User: The target is a bacterial DUF4242 domain-containing protein.

Target sequence: MPKYIIEREIPGAGSLSQQDLQAISQKSCSILNSMGPRIQWLESYVTDDKVYCVYIAPDEATIRAHAEQGDFPANCVSQVRSVIDPTTAE

Starting antibody Fv, numbered sequentially along each chain: VH: QVQLQQSGPRLVRPSQTLSLTCAISGDSVSKKFIFWSWIRQSPSRGLEWLGRTIYESSWRNKYAVSVESRITVNPDTSRNQFTLQLNSVTPEDTALYYCARSQRVGFRNGYFDYWGQGTLVTVSS VL: QSALTQPASVSGSPGQSITISCTGTSSDPEYLEGFHWYQQHPDKAPKVLLYENSKRPSGVSSRFSGSKSGNTASLTISGLQAEDQADYHCQSYDLIGQAVFGGGTKLTVL

The two are predicted to dock like this:
């Protein structure tokens, strides 16, 4: 199943409290449970004003359906074509 | 100072379309991360949120499930306003209609900080 | 569509304290947004009193306070005054981001 990276413009994201991050994570998990096992949230990277989310899903439409249900921005949705790390140089 | 000024007809016949306008001053309808909502109030149902639009990377609308088949909320950037269209009205749509603003902060939708003056709309034959 | 339950009316005498409750459906969205409270005088639009359970906007008297325990929010008005006679609405959001209001509470100051 494909992997996607979603850019979300969230002004002030880097200043969110632990309680805020927990609450939004609970909201996302609740929506994902209702959508079933074909969409999986792997992790998210929170920066100053953007959040980069990593998901496994069958297509971009499923990614955008999750965003619509949670009222999350999905400014850019990119399919991962390959993953590289230092072992790739070997 | 943000001000919301409503306009539109006060009497609408059953089966017709209710159309209301909310003109914005002191802010822009296309300002990012601002929700522009319609809310109505009746003695039997109290305050009832109907729907809203927001601009982030594109316009995104959300409507209350109870009216989603009949409602449209449209922004108008050239006139700095947004409109409510509610199709196929019945006497049960008689209410005091408000437009209202809220601001997204982080992942929260926020409270309604500015309200229009209200428009009493009667649906009657 | 009221998923939030408020008493229909409450009354008190000048100088007393009163509390208005607002009970949600134990849904997760109340944890994220918290509860907001609005005061509405006759023929006027609602005006925010408290947001995120207990925060007061500038210009709102410290006689208004709020709290949340589980899925129940409380608005407390201390030192009750005649001008506090109004309708009070609680508000939050559901899981899919729809705004939801309580049925409203009419406060009468005797």
């Amino acid at each position: 199943m494909p992997k996607y990276i979603i850019e979300r413009e969230i002004p002030g994201a880097g200043s969110l409290s632990q309680q805020d991050l927990q609450a939004i994570s609970q909201k996302s998990c609740s929506i994902l449970n209702s959508m079933g096992p074909r969409i999986q949230w792997l992790e998210s990277y929170v920066t100053d004003d953007k959040v980069y989310c990593v998901y496994i899903a069958p297509d971009e439409a499923t990614i955008r359906a999750h965003a619509e249900q949670g009222d999350f921005p999905a400014n850019c949705v990119s399919q991962v074509r390959s993953v590289i790390d230092p072992t790739t140089a070997e | 100072q943000v001000q919301l000024q409503q306009s539109g007809p006060r009497l609408v016949r059953p089966s017709q379309t209710l159309s209301l306008t909310c003109a914005i001053s002191g802010d822009s309808v296309s300002k990012k991360f601002i929700f522009w909502s319609w809310i109505r109030q009746s003695p039997s149902r109290g305050l009832e949120w109907l729907g809203r639009t927001i601009y982030e990377s594109s316009w995104r609308n959300k409507y209350a499930v109870s009216v989603e088949s009949r409602i449209t909320v449209n922004p108008d950037t050239s006139r700095n306003q947004f409109t409510l269209q509610l199709n196929s009205v019945t006497p049960e749509d008689t209410a005091l209609y408000y437009c209202a603003r809220s601001q997204r902060v982080g992942f929260r939708n926020g409270y309604f900080d500015y309200w229009g003056q209200g428009t009493l709309v009667t649906v009657s034959s | 569509q009221s998923a939030l339950t408020q008493p229909a009316s409450v009354s008190g005498s000048p100088g007393q304290s009163i509390t208005i409750s607002c009970t949600g459906t134990s849904s997760d969205p109340e944890y994220l947004e918290g509860f907001h409270w609005y005061q509405q005088h006759p023929d006027k639009a609602p005006k925010v009193l408290l947001y995120e359970n207990s925060k007061r906007p500038s210009g709102v008297s410290s006689r208004f306070s709020g709290s949340k325990s589980g899925n129940t929010a409380s608005l407390t008005i201390s030192g009750l005054q005649a001008e506090d006679q109004a309708d009070y609405h609680c508000q939050s959001y559901d899981l899919i981001g729809q705004a939801v209001f309580g049925g409203g509470t009419k406060l009468t100051v005797l």

Model: All structures and binding outcomes here are computed predictions, not measurements.

User: What does VH F33L + VH F35Y + VL L32Y do?

Model: VH F33 rests against target E9 and P11, VH F35 grazes target D71, and VL L32 lies along target helix residues A23, I24 and K27. Predicted binding is essentially unchanged, so the starting design remains the current lead. VH Y35 gains a hydrogen bond to target D71, VH L33 loses target E9, and VL Y32 keeps the helix contacts. Gains and losses may cancel.

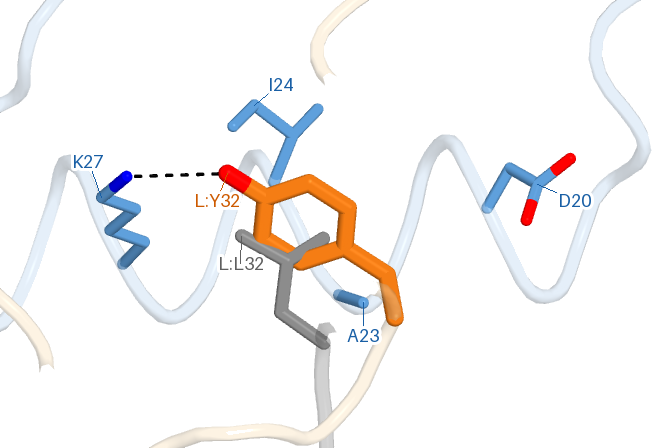
VL L32Y beside target D20, A23, I24 and K27, with the old side chain gray, the new one orange and target residues blue. These views use one predicted model apiece and draw its polar contacts as dashes; some don't hold up in repeat predictions, and the text doesn't count them.

User: What about VH G106K + VL G34D?

Model: VH G106, in CDR-H3, only brushes target I10, P11 and L16, and VL G34 has no steady contact. The pair is predicted to stabilize the complex and is kept. VH K106 lies against target L16, perhaps supplying nonpolar surface that glycine lacks, while VL D34 makes no lasting contact. Elsewhere, VH R60 switches its salt bridge from target D71 to E68, and VL E33 pairs with target K27, so the benefit may be partly indirect.

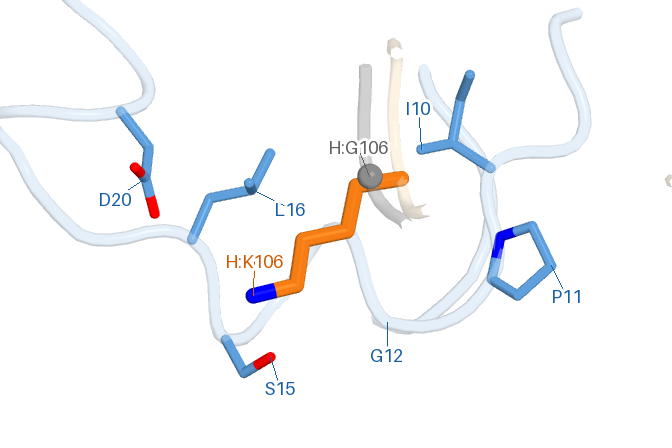
VH G106K near target P11, G12 and L16.

User: And VH R60K + VH F107R + VL Y31D?

Model: Besides its salt bridge, VH R60 hydrogen-bonds to the target backbone at A67 and F72. VH F107 nestles among target I10, L16, I24, V51 and F72, and VL Y31 touches target S30. This variant ranks far lower and is dropped. No reliable pose emerges, but putting a charge into that hydrophobic pocket and losing arginine's hydrogen bonds are both plausible causes.

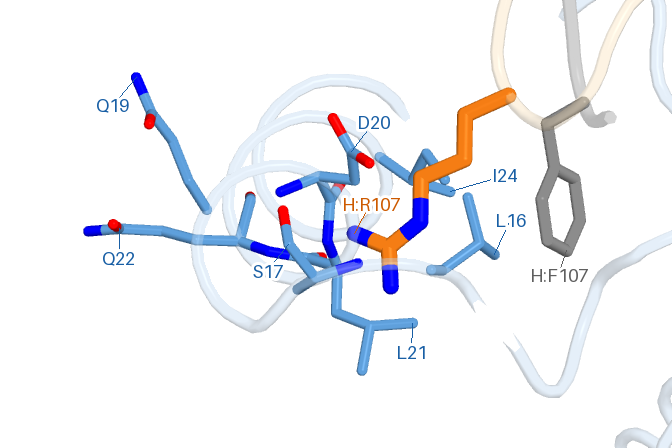
VH F107R laid onto the earlier design's pose, near target L16, D20 and I24.

User: How does VH Y55W + VL L95I fare?

Model: VH Y55 has no stable target contact, while VL L95 touches target K27 and S30. Predicted binding is improved, making this the current lead. VH W55 still has no partner and VL I95 retains only target K27, so the contacts do not explain the gain.

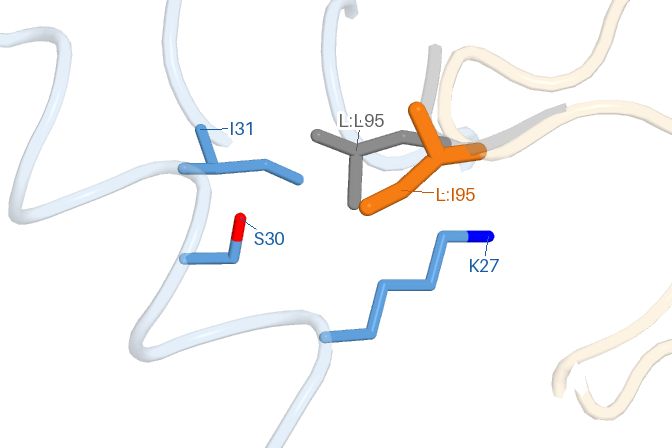
VL L95I beside target K27, S30 and I31.

User: What happens with VH E56D + VL L32V + VL I96M?

Model: VH E56 leans on target P73, VL L32 by now has no steady contact, and VL I96 skims target Q69 and D71. The modelled interaction gets weaker, so none is kept. VH D56 hydrogen-bonds to target N75 and VL M96 meets target Q69, but VH R60 loses its backbone hydrogen bonds, which may outweigh those additions.

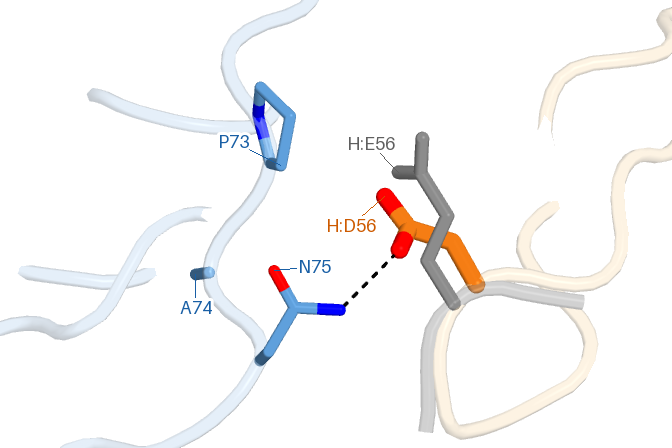
VH E56D near target P73, A74 and N75.

User: And VH F33Y + VH R60Y + VL I95Q?

Model: VH F33 covers target E9 and P11, VH R60 holds target A67, E68 and F72, and VL I95 touches target K27. The variant is predicted to bind much worse and is discarded. Its placement is too uncertain to assign contacts, though tyrosine's inability to replace the VH R60 salt bridge may contribute.

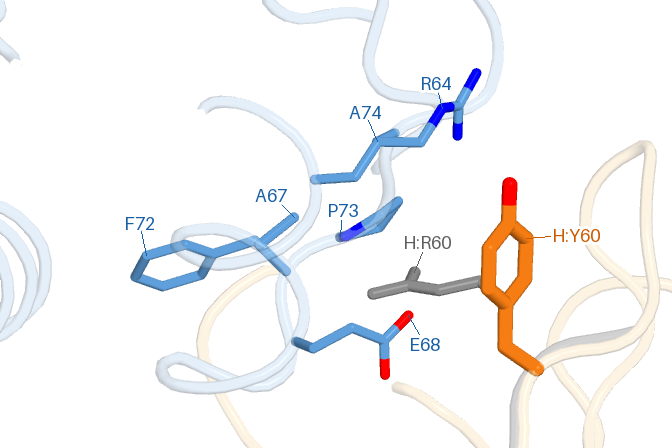
VH R60Y laid onto the earlier design's pose, near target A67, E68 and F72.

User: What comes of VL E33S + VL I96W + VL Q98P?

Model: VL E33 forms a salt bridge with target K27, VL I96 hardly reaches target Q69 and D71, and VL Q98 has no steady partner. The modelled interaction gets stronger, and all three carry forward. The salt bridge goes, but VL W96 settles against target K27 and I31. Its broad ring probably suits their aliphatic surfaces, although VL S33 and P98 could help indirectly.

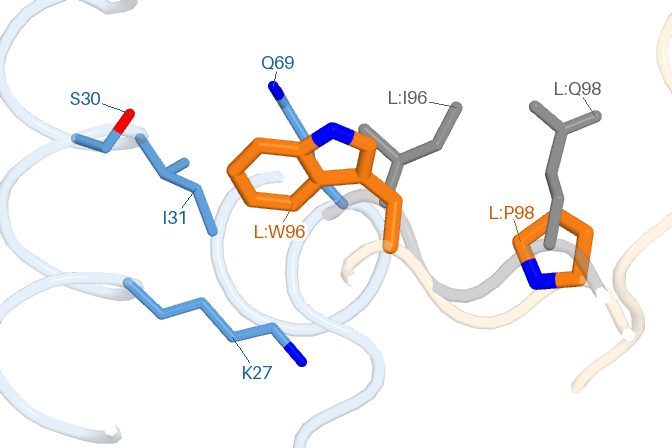
VL I96W + VL Q98P with target K27, S30, I31 and Q69.

User: What about VH K32E + VL I95E?

Model: VH K32 makes a salt bridge with target E9, and VL I95 rests on target K27, adding a backbone hydrogen bond. Predicted binding is reduced, and the current lead stands. VH E32 puts negative charge beside target E9, while VL E95 only grazes target K27 and Q69. Repulsion and lost packing probably both matter.

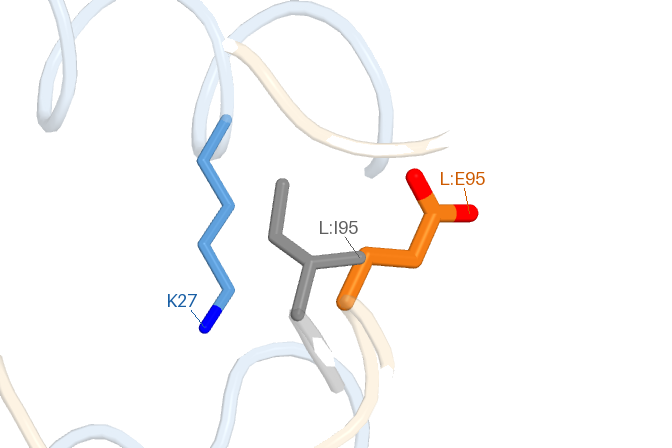
VL I95E beside target K27.

User: How about VH R60D + VL I95L?

Model: VH R60 engages target E68 and the nearby backbone, and VL I95 engages target K27. The pair is predicted to destabilize the complex severely and is dropped. VL L95 preserves the contacts at its position, whereas VH D60 sits near the acidic target E68 and D71, making charge reversal the likelier cause.

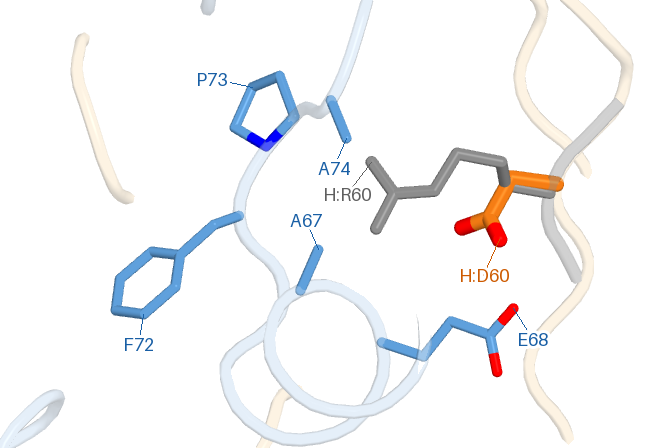
VH R60D near target A67, E68 and F72.

User: What does VH F33Y + VH E56R give?

Model: VH F33 contacts target E9 and P11, and VH E56 contacts target P73. Predicted binding is sharply reduced, so the current lead stays. There is no dependable pose to explain why, though another arginine might disturb CDR-H2, which already carries VH R52 and R60.

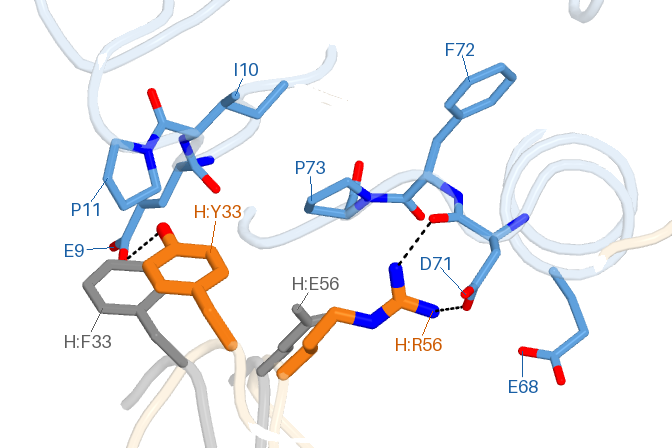
VH E56R + VH F33Y with target E9, P11, D71 and P73.

User: And VH E56W + VH R60W?

Model: VH E56 sits against target P73, next to where VH R60 grips target A67, E68 and F72. The variant ranks far below the current lead and is set aside. No trustworthy pose results. Two bulky rings may crowd this patch while removing its salt bridge.

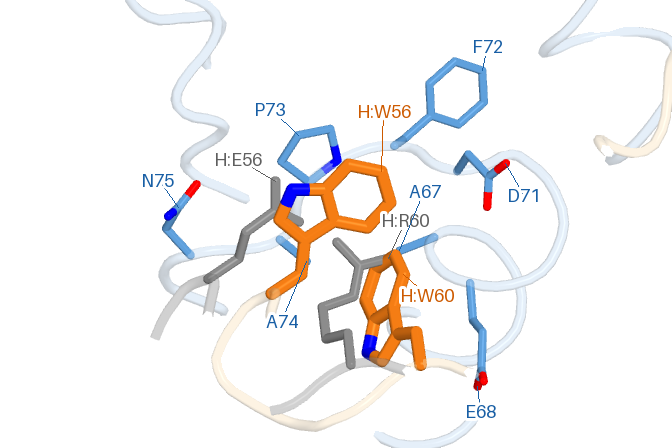
VH R60W + VH E56W near target E68, F72 and P73.

User: What is predicted for VH F33Y + VL Y31R?

Model: VH F33 lies over target E9 and P11, and VL Y31 now rests against target L16, D20 and I24. This variant is predicted to bind worse and is not kept. VH Y33 maintains its contacts, but VL R31 has no steady partner, suggesting that lost aromatic packing is the cost.

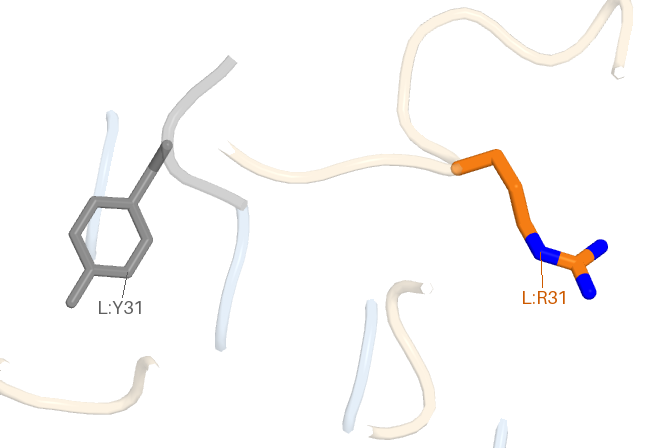
VL Y31R, with the old binder laid onto the new pose and no target residue close enough to draw.

User: What about VH R60F + VL P29V?

Model: VH R60 bonds to target A67, E68 and F72, while VL P29 touches target A23. The modelled interaction gets much weaker, and both changes are dropped. VH F60 merely brushes target R64, and VL V29 loses contact. The missing polar network of arginine is again the likely problem.

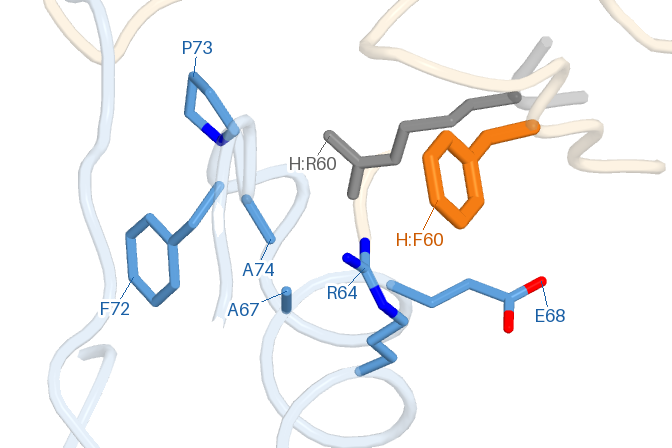
VH R60F near target R64, A67, E68 and F72.

User: How does VL P29I + VL G97R + VL A99V do?

Model: VL P29 meets target A23, VL G97 grazes target D71, and VL A99 has no steady contact. The variant ranks higher and becomes the current lead. None of the new residues consistently touches the target, but VH R104 gains packing against target P11, and VH K106 forms a backbone-to-backbone hydrogen bond with that proline. An indirect shift of CDR-H3 may explain the gain, despite some contacts lost elsewhere.

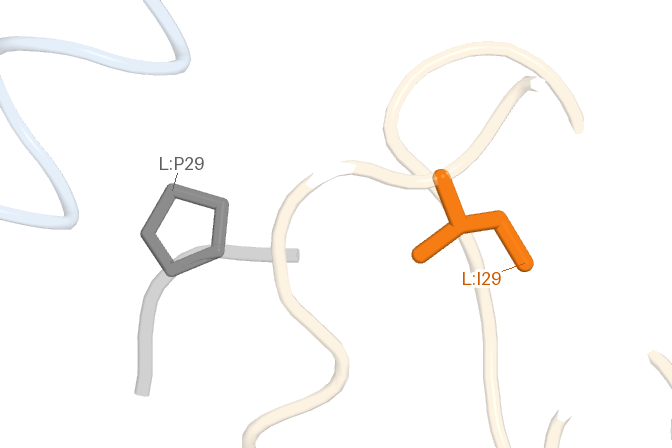
VL P29I, with the old binder laid onto the new pose and no target residue near enough to show.

User: And VH F33H + VH R104L + VL Y31D?

Model: VH F33 touches target E9 and P11, VH R104 spans target P11 and P73, and VL Y31 now just skims target Q19. These changes are predicted to destabilize the complex and are not adopted. VH H33 adds a hydrogen bond to target E9, but VH L104 loses target P73, and VH R60 trades its bonds to target A67 and E68 for a salt bridge with D71. That rearrangement may be the cost.

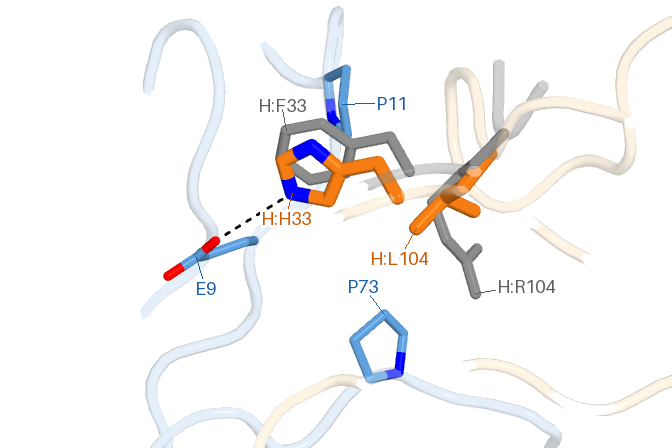
VH R104L + VH F33H with target E9, P11 and P73.

User: Which design comes out best overall?

Model: It carries VH Y55W + G106K and VL P29I + E33S + G34D + L95I + I96W + G97R + Q98P + A99V. It is predicted to bind far better than the start, with a confidently modelled interface.

Final sequence: VH: QVQLQQSGPRLVRPSQTLSLTCAISGDSVSKKFIFWSWIRQSPSRGLEWLGRTIWESSWRNKYAVSVESRITVNPDTSRNQFTLQLNSVTPEDTALYYCARSQRVKFRNGYFDYWGQGTLVTVSS VL: QSALTQPASVSGSPGQSITISCTGTSSDIEYLSDFHWYQQHPDKAPKVLLYENSKRPSGVSSRFSGSKSGNTASLTISGLQAEDQADYHCQSYDIWRPVVFGGGTKLTVL

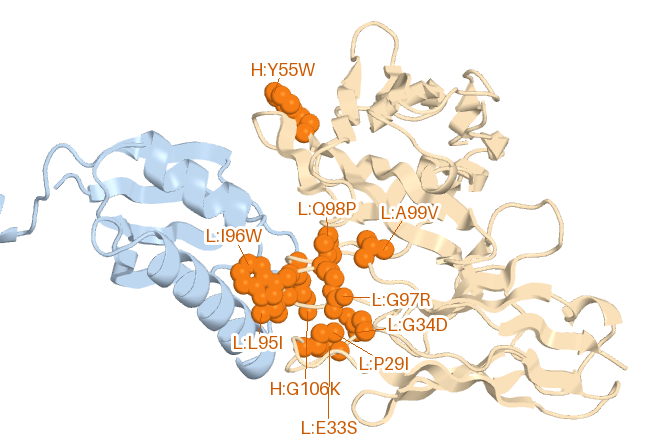
The whole final complex, target pale blue and binder pale orange, with side chains that differ from the start as orange spheres.

User: What does this target want from a binder?

Model: The predictions favor positive side chains facing its acids: VH K32 at target E9, VH R52 at target D71, and especially VH R60, which reaches both target E68 and the backbone. Every variant replacing that arginine, even with lysine, ranks far lower, though none changes it alone.

They also favor aromatic rings on its nonpolar surfaces: VH F107 in the pocket of target I10, L16, I24 and F72, VH F33 over target P11, and VL W96 against target K27 and I31, supported by the aliphatic VL I95. Long side chains at VH E56, R104 and K106 add packing along the target's loops.

The predictions argue against acids at VH 32 or 60 and, more tentatively, against charge at VH 107 or replacing VH E56. Because the changes come in groups, each preference is an inference, but a new hydrogen bond appears to be a poor trade for disturbing these anchors.